Interviewer: The target is a BRCT domain-containing protein from Clostridium: MTEVMIDRVDSRNFNYDEGRKTLENEVVVFTGRGFTVRWELAQFARNCRAKVESTVTSRTTLLIVGEKPGGKLIKAKKMGCKIISCDDFYNILMGKDEENDIKEIELSLDILNI

The starting antibody Fv, numbered sequentially along each chain, is: VH: QVQLQESGPGLVKPSETLSLTCTVSGGSISNPNYFWGWIRQPPGKGLEWIGSISSFRLTTYNPSLKSRVTISVDTSKNQFSLKMNSMTAADTAVYYCARIHVIDLDYDSDNHIVYFDYWGQGTLVTVSS VL: QSALTQPPSVSGAPGQRVAISCTGSSAYISDDTYIHWYQQLPRTAPKLLIYGATNRPSGVPDRFSGSQSGTSASLVITGLQPEDEADYFCQSVDKETQVHVFGTGTKVTVL

The predicted pose of the binder on its target:
Amino acid sequence: MTEVMIDRVDSRNFNYDEGRKTLENEVVVFTGRGFTVRWELAQFARNCRAKVESTVTSRTTLLIVGEKPGGKLIKAKKMGCKIISCDDFYNILMGKDEENDIKEIELSLDILNI
Amino acid sequence: QVQLQESGPGLVKPSETLSLTCTVSGGSISNPNYFWGWIRQPPGKGLEWIGSISSFRLTTYNPSLKSRVTISVDTSKNQFSLKMNSMTAADTAVYYCARIHVIDLDYDSDNHIVYFDYWGQGTLVTVSS
Amino acid sequence: QSALTQPPSVSGAPGQRVAISCTGSSAYISDDTYIHWYQQLPRTAPKLLIYGATNRPSGVPDRFSGSQSGTSASLVITGLQPEDEADYFCQSVDKETQVHVFGTGTKVTVL
Repeated sequence: MTEVMIDRVDSRNFNYDEGRKTLENEVVVFTGRGFTVRWELAQFARNCRAKVESTVTSRTTLLIVGEKPGGKLIKAKKMGCKIISCDDFYNILMGKDEENDIKEIELSLDILNI
Repeated sequence: QVQLQESGPGLVKPSETLSLTCTVSGGSISNPNYFWGWIRQPPGKGLEWIGSISSFRLTTYNPSLKSRVTISVDTSKNQFSLKMNSMTAADTAVYYCARIHVIDLDYDSDNHIVYFDYWGQGTLVTVSS
Repeated sequence: QSALTQPPSVSGAPGQRVAISCTGSSAYISDDTYIHWYQQLPRTAPKLLIYGATNRPSGVPDRFSGSQSGTSASLVITGLQPEDEADYFCQSVDKETQVHVFGTGTKVTVL
């Protein structure tokens, strides 16, 4: 079984088809507290066909940063991978950032000094 | 003081669909820290998790049952529901609804705990011709 | 074999100590995967007894304690009382699949 047989109901305001335009094939790591629990955040990313890993490595392409991030943020900055906030991730899931790419999201994080 | 109460028919004929509803009081079904689950227990036997649903309507199901099970939420009524198709005598059991507490232990690891902190009183469903 | 195995029964006299084991594969019991325990009194719904291997919710007496090491977990009841006669189930979640599993259950008999 690929994923559990998840009903991807658009009435929940998540649009995975639009989220995939940004997240498909990214290798994602989470750090800090997001808008829900970690493994649900991970599943939302997987629904967008991202790969989710627990540690930052040379494979990592995207770090998603919540509140009070730990050492993964330092490692991601050292390795130069793309970094977005968990709020940006939520907006990608909602389809609000469908026209933005990761580059524009990284600039937003730099302004916020994350 | 969250309370959960199952409702639905106690008798189902073979091949029919079971429909059960769980009414939640004393707390919101939309709270993101909680998921909502169905568990069953055949008479004199152990507990079997059927499936769970989150406030974001992400569902997970027991692989042995997944082809027959649908769990849904009605936030306006503060309820969640179970439908199970193609019932047989082997599905005779007490059906429980429960609240699932999900706690992340460390935001930089995948360490988390997930447990059933409040249960309904259960409803017996008998499958008989 | 069940994913989480418990002895079918244990017994003790009032005041004694009983222990209930729960064993399984590393997918269900490991340093990163915690066991929870439920008490089911006769003809009632299960009730949370221990979560996160060792934590007692409010209202659970301190004579109940849990521990976990390796692929094994244990629930210990000290000062056994007649009202402790019940079925006890362990539970965990497979961290990759999010599948919940319950142990096979243990009947505690107070002699």

Designer: All structures are computed, and every binding change reflects a model's assessment of the interface rather than a measurement.

Interviewer: Take H: and L: as the heavy and light chains, and unprefixed residues as the target's. The first candidate has Q to I at position L:98, which rests against W39 from CDR-L3. Stronger or weaker?

Designer: Neither; predicted binding is equivalent. Isoleucine also meets W39, so simply making this side chain nonpolar seems insufficient.

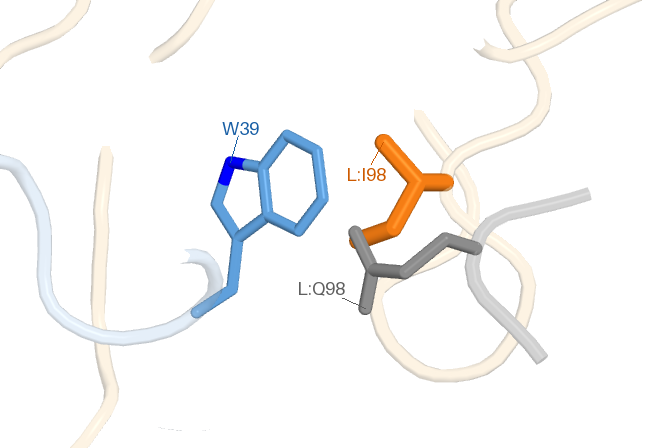
Q to I at L:98 beside W39, with old side chain gray, new orange and target residues blue. Dashes in these pictures mark polar contacts in a single prediction; only those that persist from model to model count as bonds in the text.

Interviewer: H:N33 in CDR-H1 hydrogen-bonds to R33. Does N to H at position H:33 improve affinity?

Designer: No, predicted affinity is about equal. Histidine makes no lasting contact, suggesting that bond is dispensable.

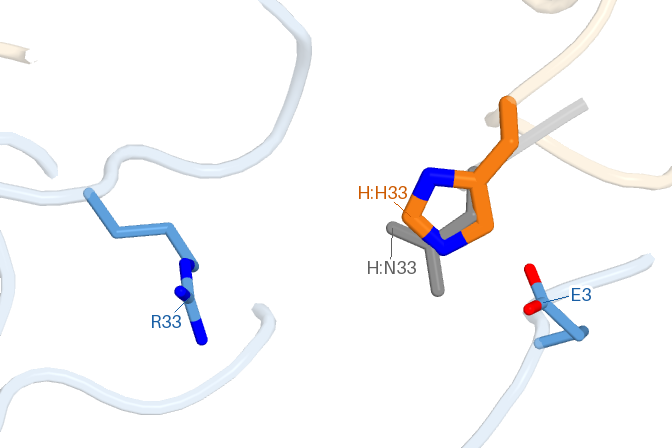
N to H at H:33, with E3 and R33.

Interviewer: H:S54 in CDR-H2 hydrogen-bonds to E40. Would S to R at position H:54 outcompete the best design so far?

Designer: No, it is predicted to lose badly, and the model cannot place the antibody reliably. Arginine complements E40's charge but may be too large here.

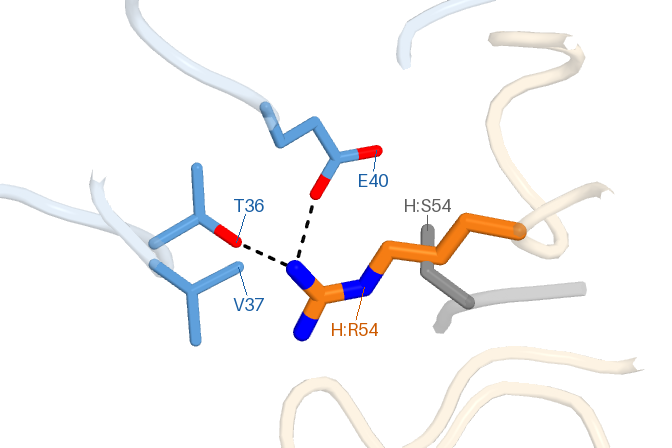
S to R at H:54, with T36, V37 and E40.

Interviewer: H:D110 in CDR-H3 grazes R38 and target S54. Is D to Q at position H:110 stronger or weaker?

Designer: Weaker, by prediction. The binding arrangement becomes uncertain, so contacts offer no explanation.

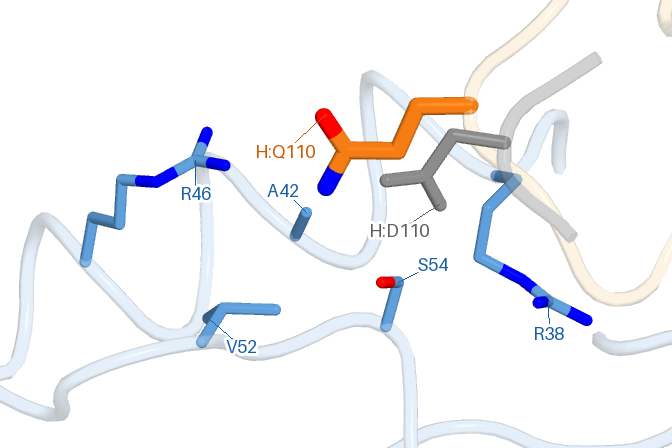
D to Q at H:110, with R38, S54 and nearby target residues.

Interviewer: H:S55 in CDR-H2 has no consistent contact. Does S to G at position H:55 raise affinity?

Designer: No, computed affinity hardly moves. Glycine makes none either, so little seems at stake.

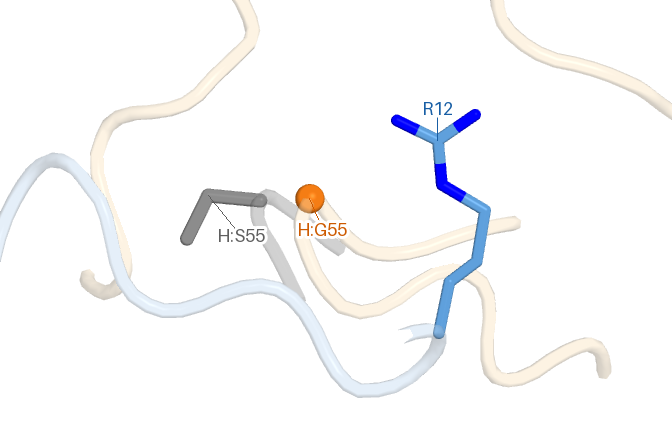
S to G at H:55, with R12.

Interviewer: Back to that light touch on R38 and target S54: would D to P at position H:110 compete better?

Designer: Plausibly not; the models look evenly matched. Proline brushes R38, while neighboring H:D108 shifts from G70 and G71 toward T31. Since proline is neutral, lost charge alone cannot explain glutamine's result.

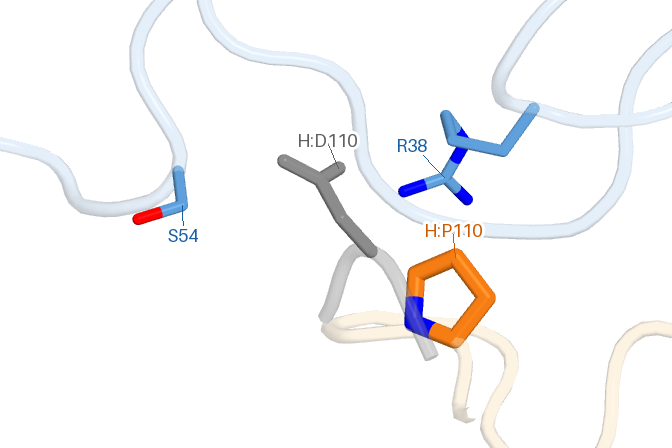
D to P at H:110, with R38 and S54.

Interviewer: H:Y107 in CDR-H3 lies against G32 and R33, and its backbone bonds to G32 and R38. Is Y to T at position H:107 stronger or weaker?

Designer: Neither, in the prediction. Threonine loses R33 but keeps both backbone bonds and adds a hydrogen bond to K68's backbone. The ring appears optional.

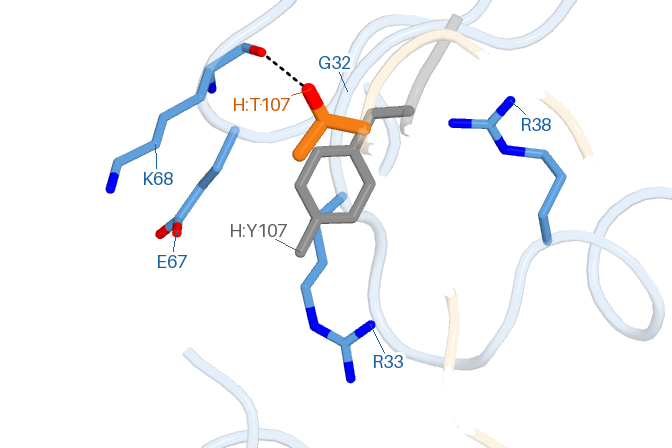
Y to T at H:107, with G32, R33, R38, E67 and K68.

Interviewer: H:S30 in CDR-H1 makes no regular contact. Does S to N at position H:30 give better affinity?

Designer: Yes, far better predicted affinity, making this the best design so far. Asparagine only skims I6, but H:S55 and the H:F56 backbone now hydrogen-bond to E40, and H:S54 sits against it. H:R57 also leaves the like-charged R12. The benefit is probably indirect, through a better-seated CDR-H2.

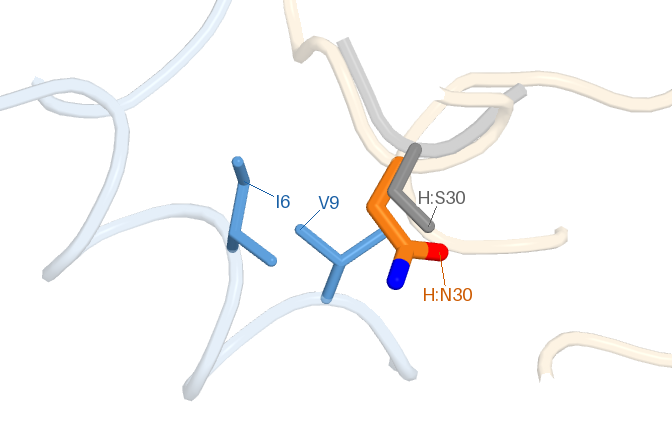
S to N at H:30, with I6 and V9.

Interviewer: H:Y107 still contacts G32, R33 and R38. Would Y to W at position H:107 outcompete that new design?

Designer: Plausibly not; they are predicted to tie. Tryptophan retains the G32 and R33 packing and the backbone bond to R38, but drops the bond to G32. Size seems to matter little here.

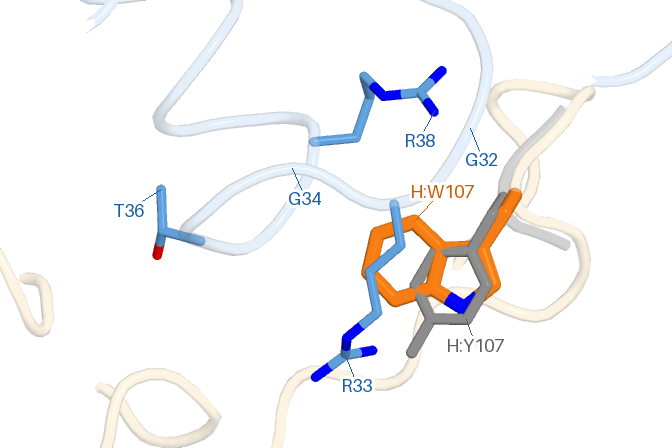
Y to W at H:107, with G32, R33, R38 and neighbors.

Interviewer: H:D110 now forms a salt bridge with R38 and touches target S54. Is D to E at position H:110 stronger or weaker?

Designer: Neither; modelled binding is equivalent. The longer acid bridges both R38 and K72, but H:Y107 loses its backbone bond to G32, perhaps offsetting the gain.

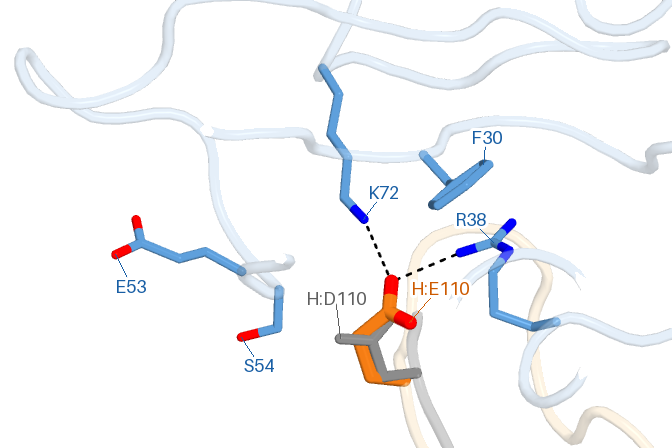
D to E at H:110, with R38, S54, K72 and neighbors.

Interviewer: Next come P to G at position H:32 and S to L at position H:55. The CDR-H1 proline grazes T36 and V37, and the serine bonds to E40. Better affinity?

Designer: Yes, predicted affinity improves, and both mutations carry forward. Glycine has no stable contact, while leucine nestles against I6 and V9. That hydrophobic contact may help, as may a more flexible CDR-H1; their contributions cannot be separated.

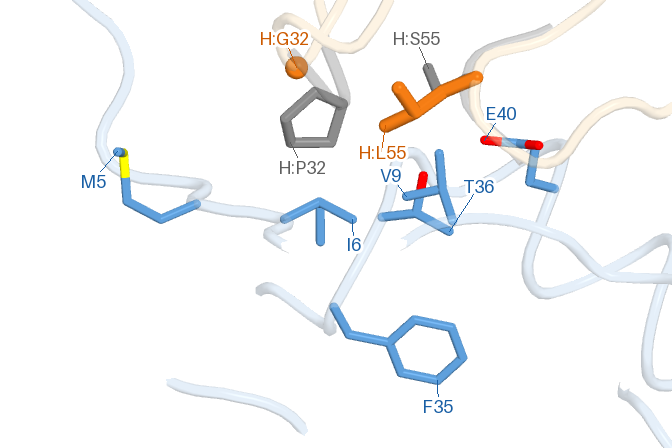
P to G at H:32 and S to L at H:55, with I6, V9, T36, E40 and neighbors.

Interviewer: H:S54 both touches and hydrogen-bonds to E40. Would S to G at position H:54 win out?

Designer: No, it is expected to lose heavily. Glycine scarcely reaches E40, and H:L58 and H:T60 come off W39, despite new contacts elsewhere. With arginine also faring poorly, the site seems to need serine's small size and hydroxyl together.

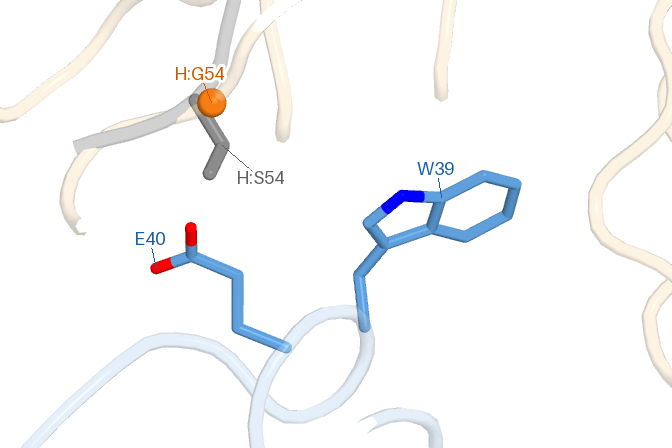
S to G at H:54, with W39 and E40.

Interviewer: Consider F to Y at position H:35 with D to E at position H:104. The CDR-H1 phenylalanine contacts V37, W39 and E40; the CDR-H3 aspartate touches V37 and R38, bonding to R38's backbone. Stronger or weaker?

Designer: Much weaker, as modelled. Tyrosine hydrogen-bonds to W39 but loses V37. Glutamate keeps the backbone bond but no longer packs against R38. The larger side chains may disturb a close fit, though either mutation could be responsible.

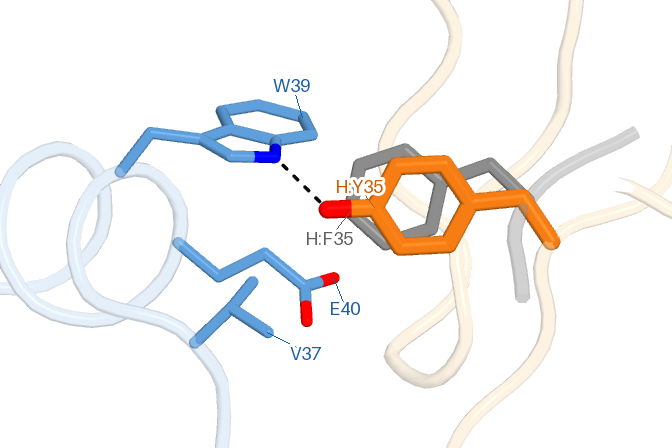
F to Y at H:35, with V37, W39 and E40.

Interviewer: H:L58 in CDR-H2 sits against W39, E40, Q43 and F44. Does L to Q at position H:58 improve affinity?

Designer: No, predicted affinity is far poorer, with no dependable placement of the antibody. A polar amide probably suits this aromatic-flanked helix face badly.

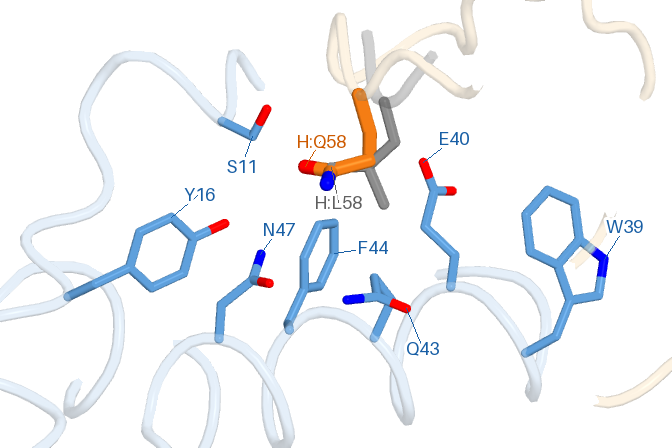
L to Q at H:58, with W39, E40, Q43, F44 and neighbors.

Interviewer: L:Q98 still rests against W39. Would Q to M at position L:98 outcompete the best design so far?

Designer: Yes, the prediction says it plausibly would, so it is kept. Methionine stays against W39, and H:N33 gains contact with V37. Its flexible, sulfur-containing chain may fit the ring better than branched isoleucine, though that mutation was made in an earlier design.

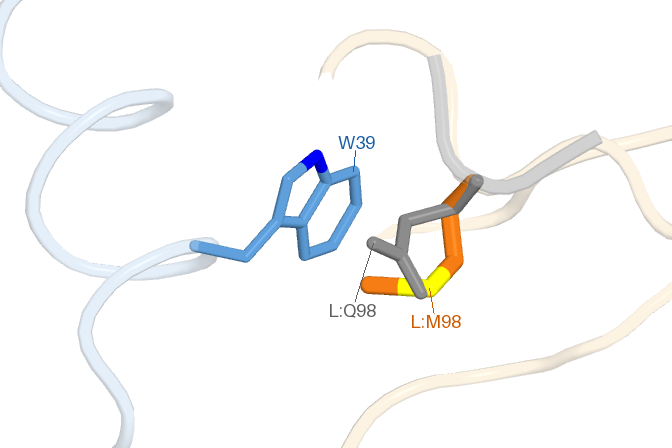
Q to M at L:98, with W39.

Interviewer: H:S54 remains bonded to E40. Is S to E at position H:54 stronger or weaker?

Designer: Far weaker by prediction, and the complex is poorly defined. Glutamate would bring both bulk and a like charge to E40, again suggesting a need for a small hydrogen-bond donor.

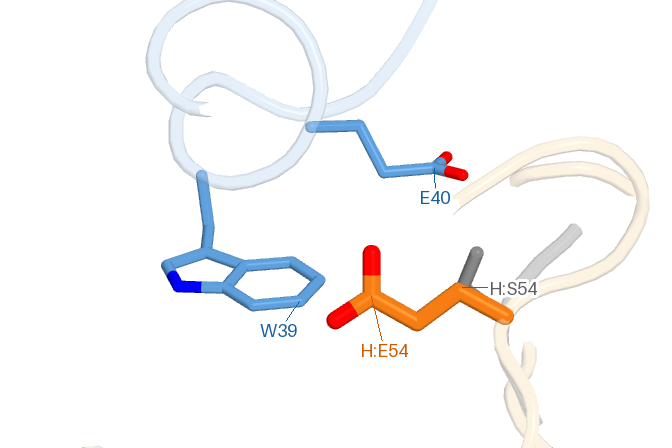
S to E at H:54, overlaid on the earlier design's pose, with W39 and E40.

Interviewer: In CDR-H2, H:L55 contacts V9 and H:R57 contacts D10. Does L to S at position H:55 with R to G at position H:57 give better affinity?

Designer: No, computed affinity is poorer. The serine's backbone bonds to R8 and E40, glycine only brushes R8, S11 and E40, and H:N33 loses V37. The new bonds apparently don't replace the lost packing, but neither mutation can be blamed alone.

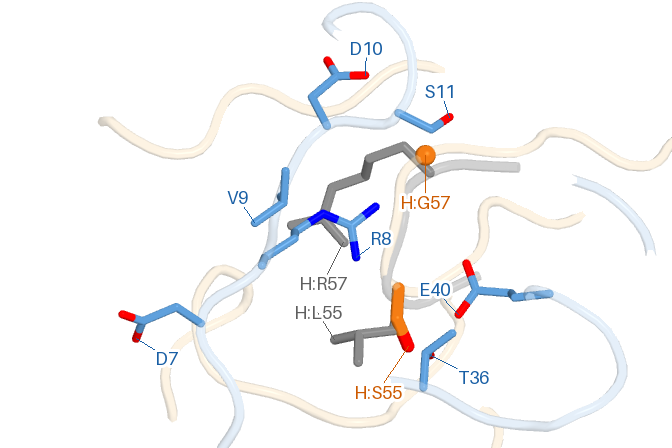
L to S at H:55 and R to G at H:57, with R8, V9, D10, S11, E40 and neighbors.

Interviewer: Which design is best overall?

Designer: The one combining H:N30, H:G32, H:L55 and L:M98. It has a confidently modelled interface and is predicted to bind far better than the start: VH: QVQLQESGPGLVKPSETLSLTCTVSGGSINNGNYFWGWIRQPPGKGLEWIGSISLFRLTTYNPSLKSRVTISVDTSKNQFSLKMNSMTAADTAVYYCARIHVIDLDYDSDNHIVYFDYWGQGTLVTVSS VL: QSALTQPPSVSGAPGQRVAISCTGSSAYISDDTYIHWYQQLPRTAPKLLIYGATNRPSGVPDRFSGSQSGTSASLVITGLQPEDEADYFCQSVDKETMVHVFGTGTKVTVL

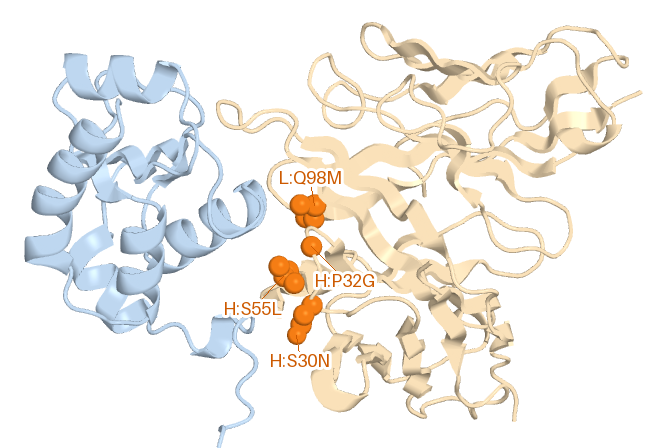
The final complex, with target pale blue, binder pale orange and side chains differing from the start as orange spheres.

Interviewer: What does this target want from a binder?

Designer: The predictions favor a close fit around V37 and the R38 to F44 stretch of helix. They want serine at H:54 for E40, hydrophobic leucine at H:58 between W39 and F44, and methionine at L:98 against W39. Asparagine at H:30 seems to help indirectly, while H:G32 and H:L55 are supported as a pair.

H:F56, against V9, F14 and F44, and H:D108, near T31 and K72, look central but are never varied. H:107 accepts small or aromatic side chains, and H:110 accepts either acid or proline.

The predictions argue against large, charged or absent side chains at H:54, glutamine at H:58 or H:110, enlarging H:F35 and H:D104 together, and trimming H:L55 and H:R57 together. An extra hydrogen bond or salt bridge does not by itself promise better predicted binding.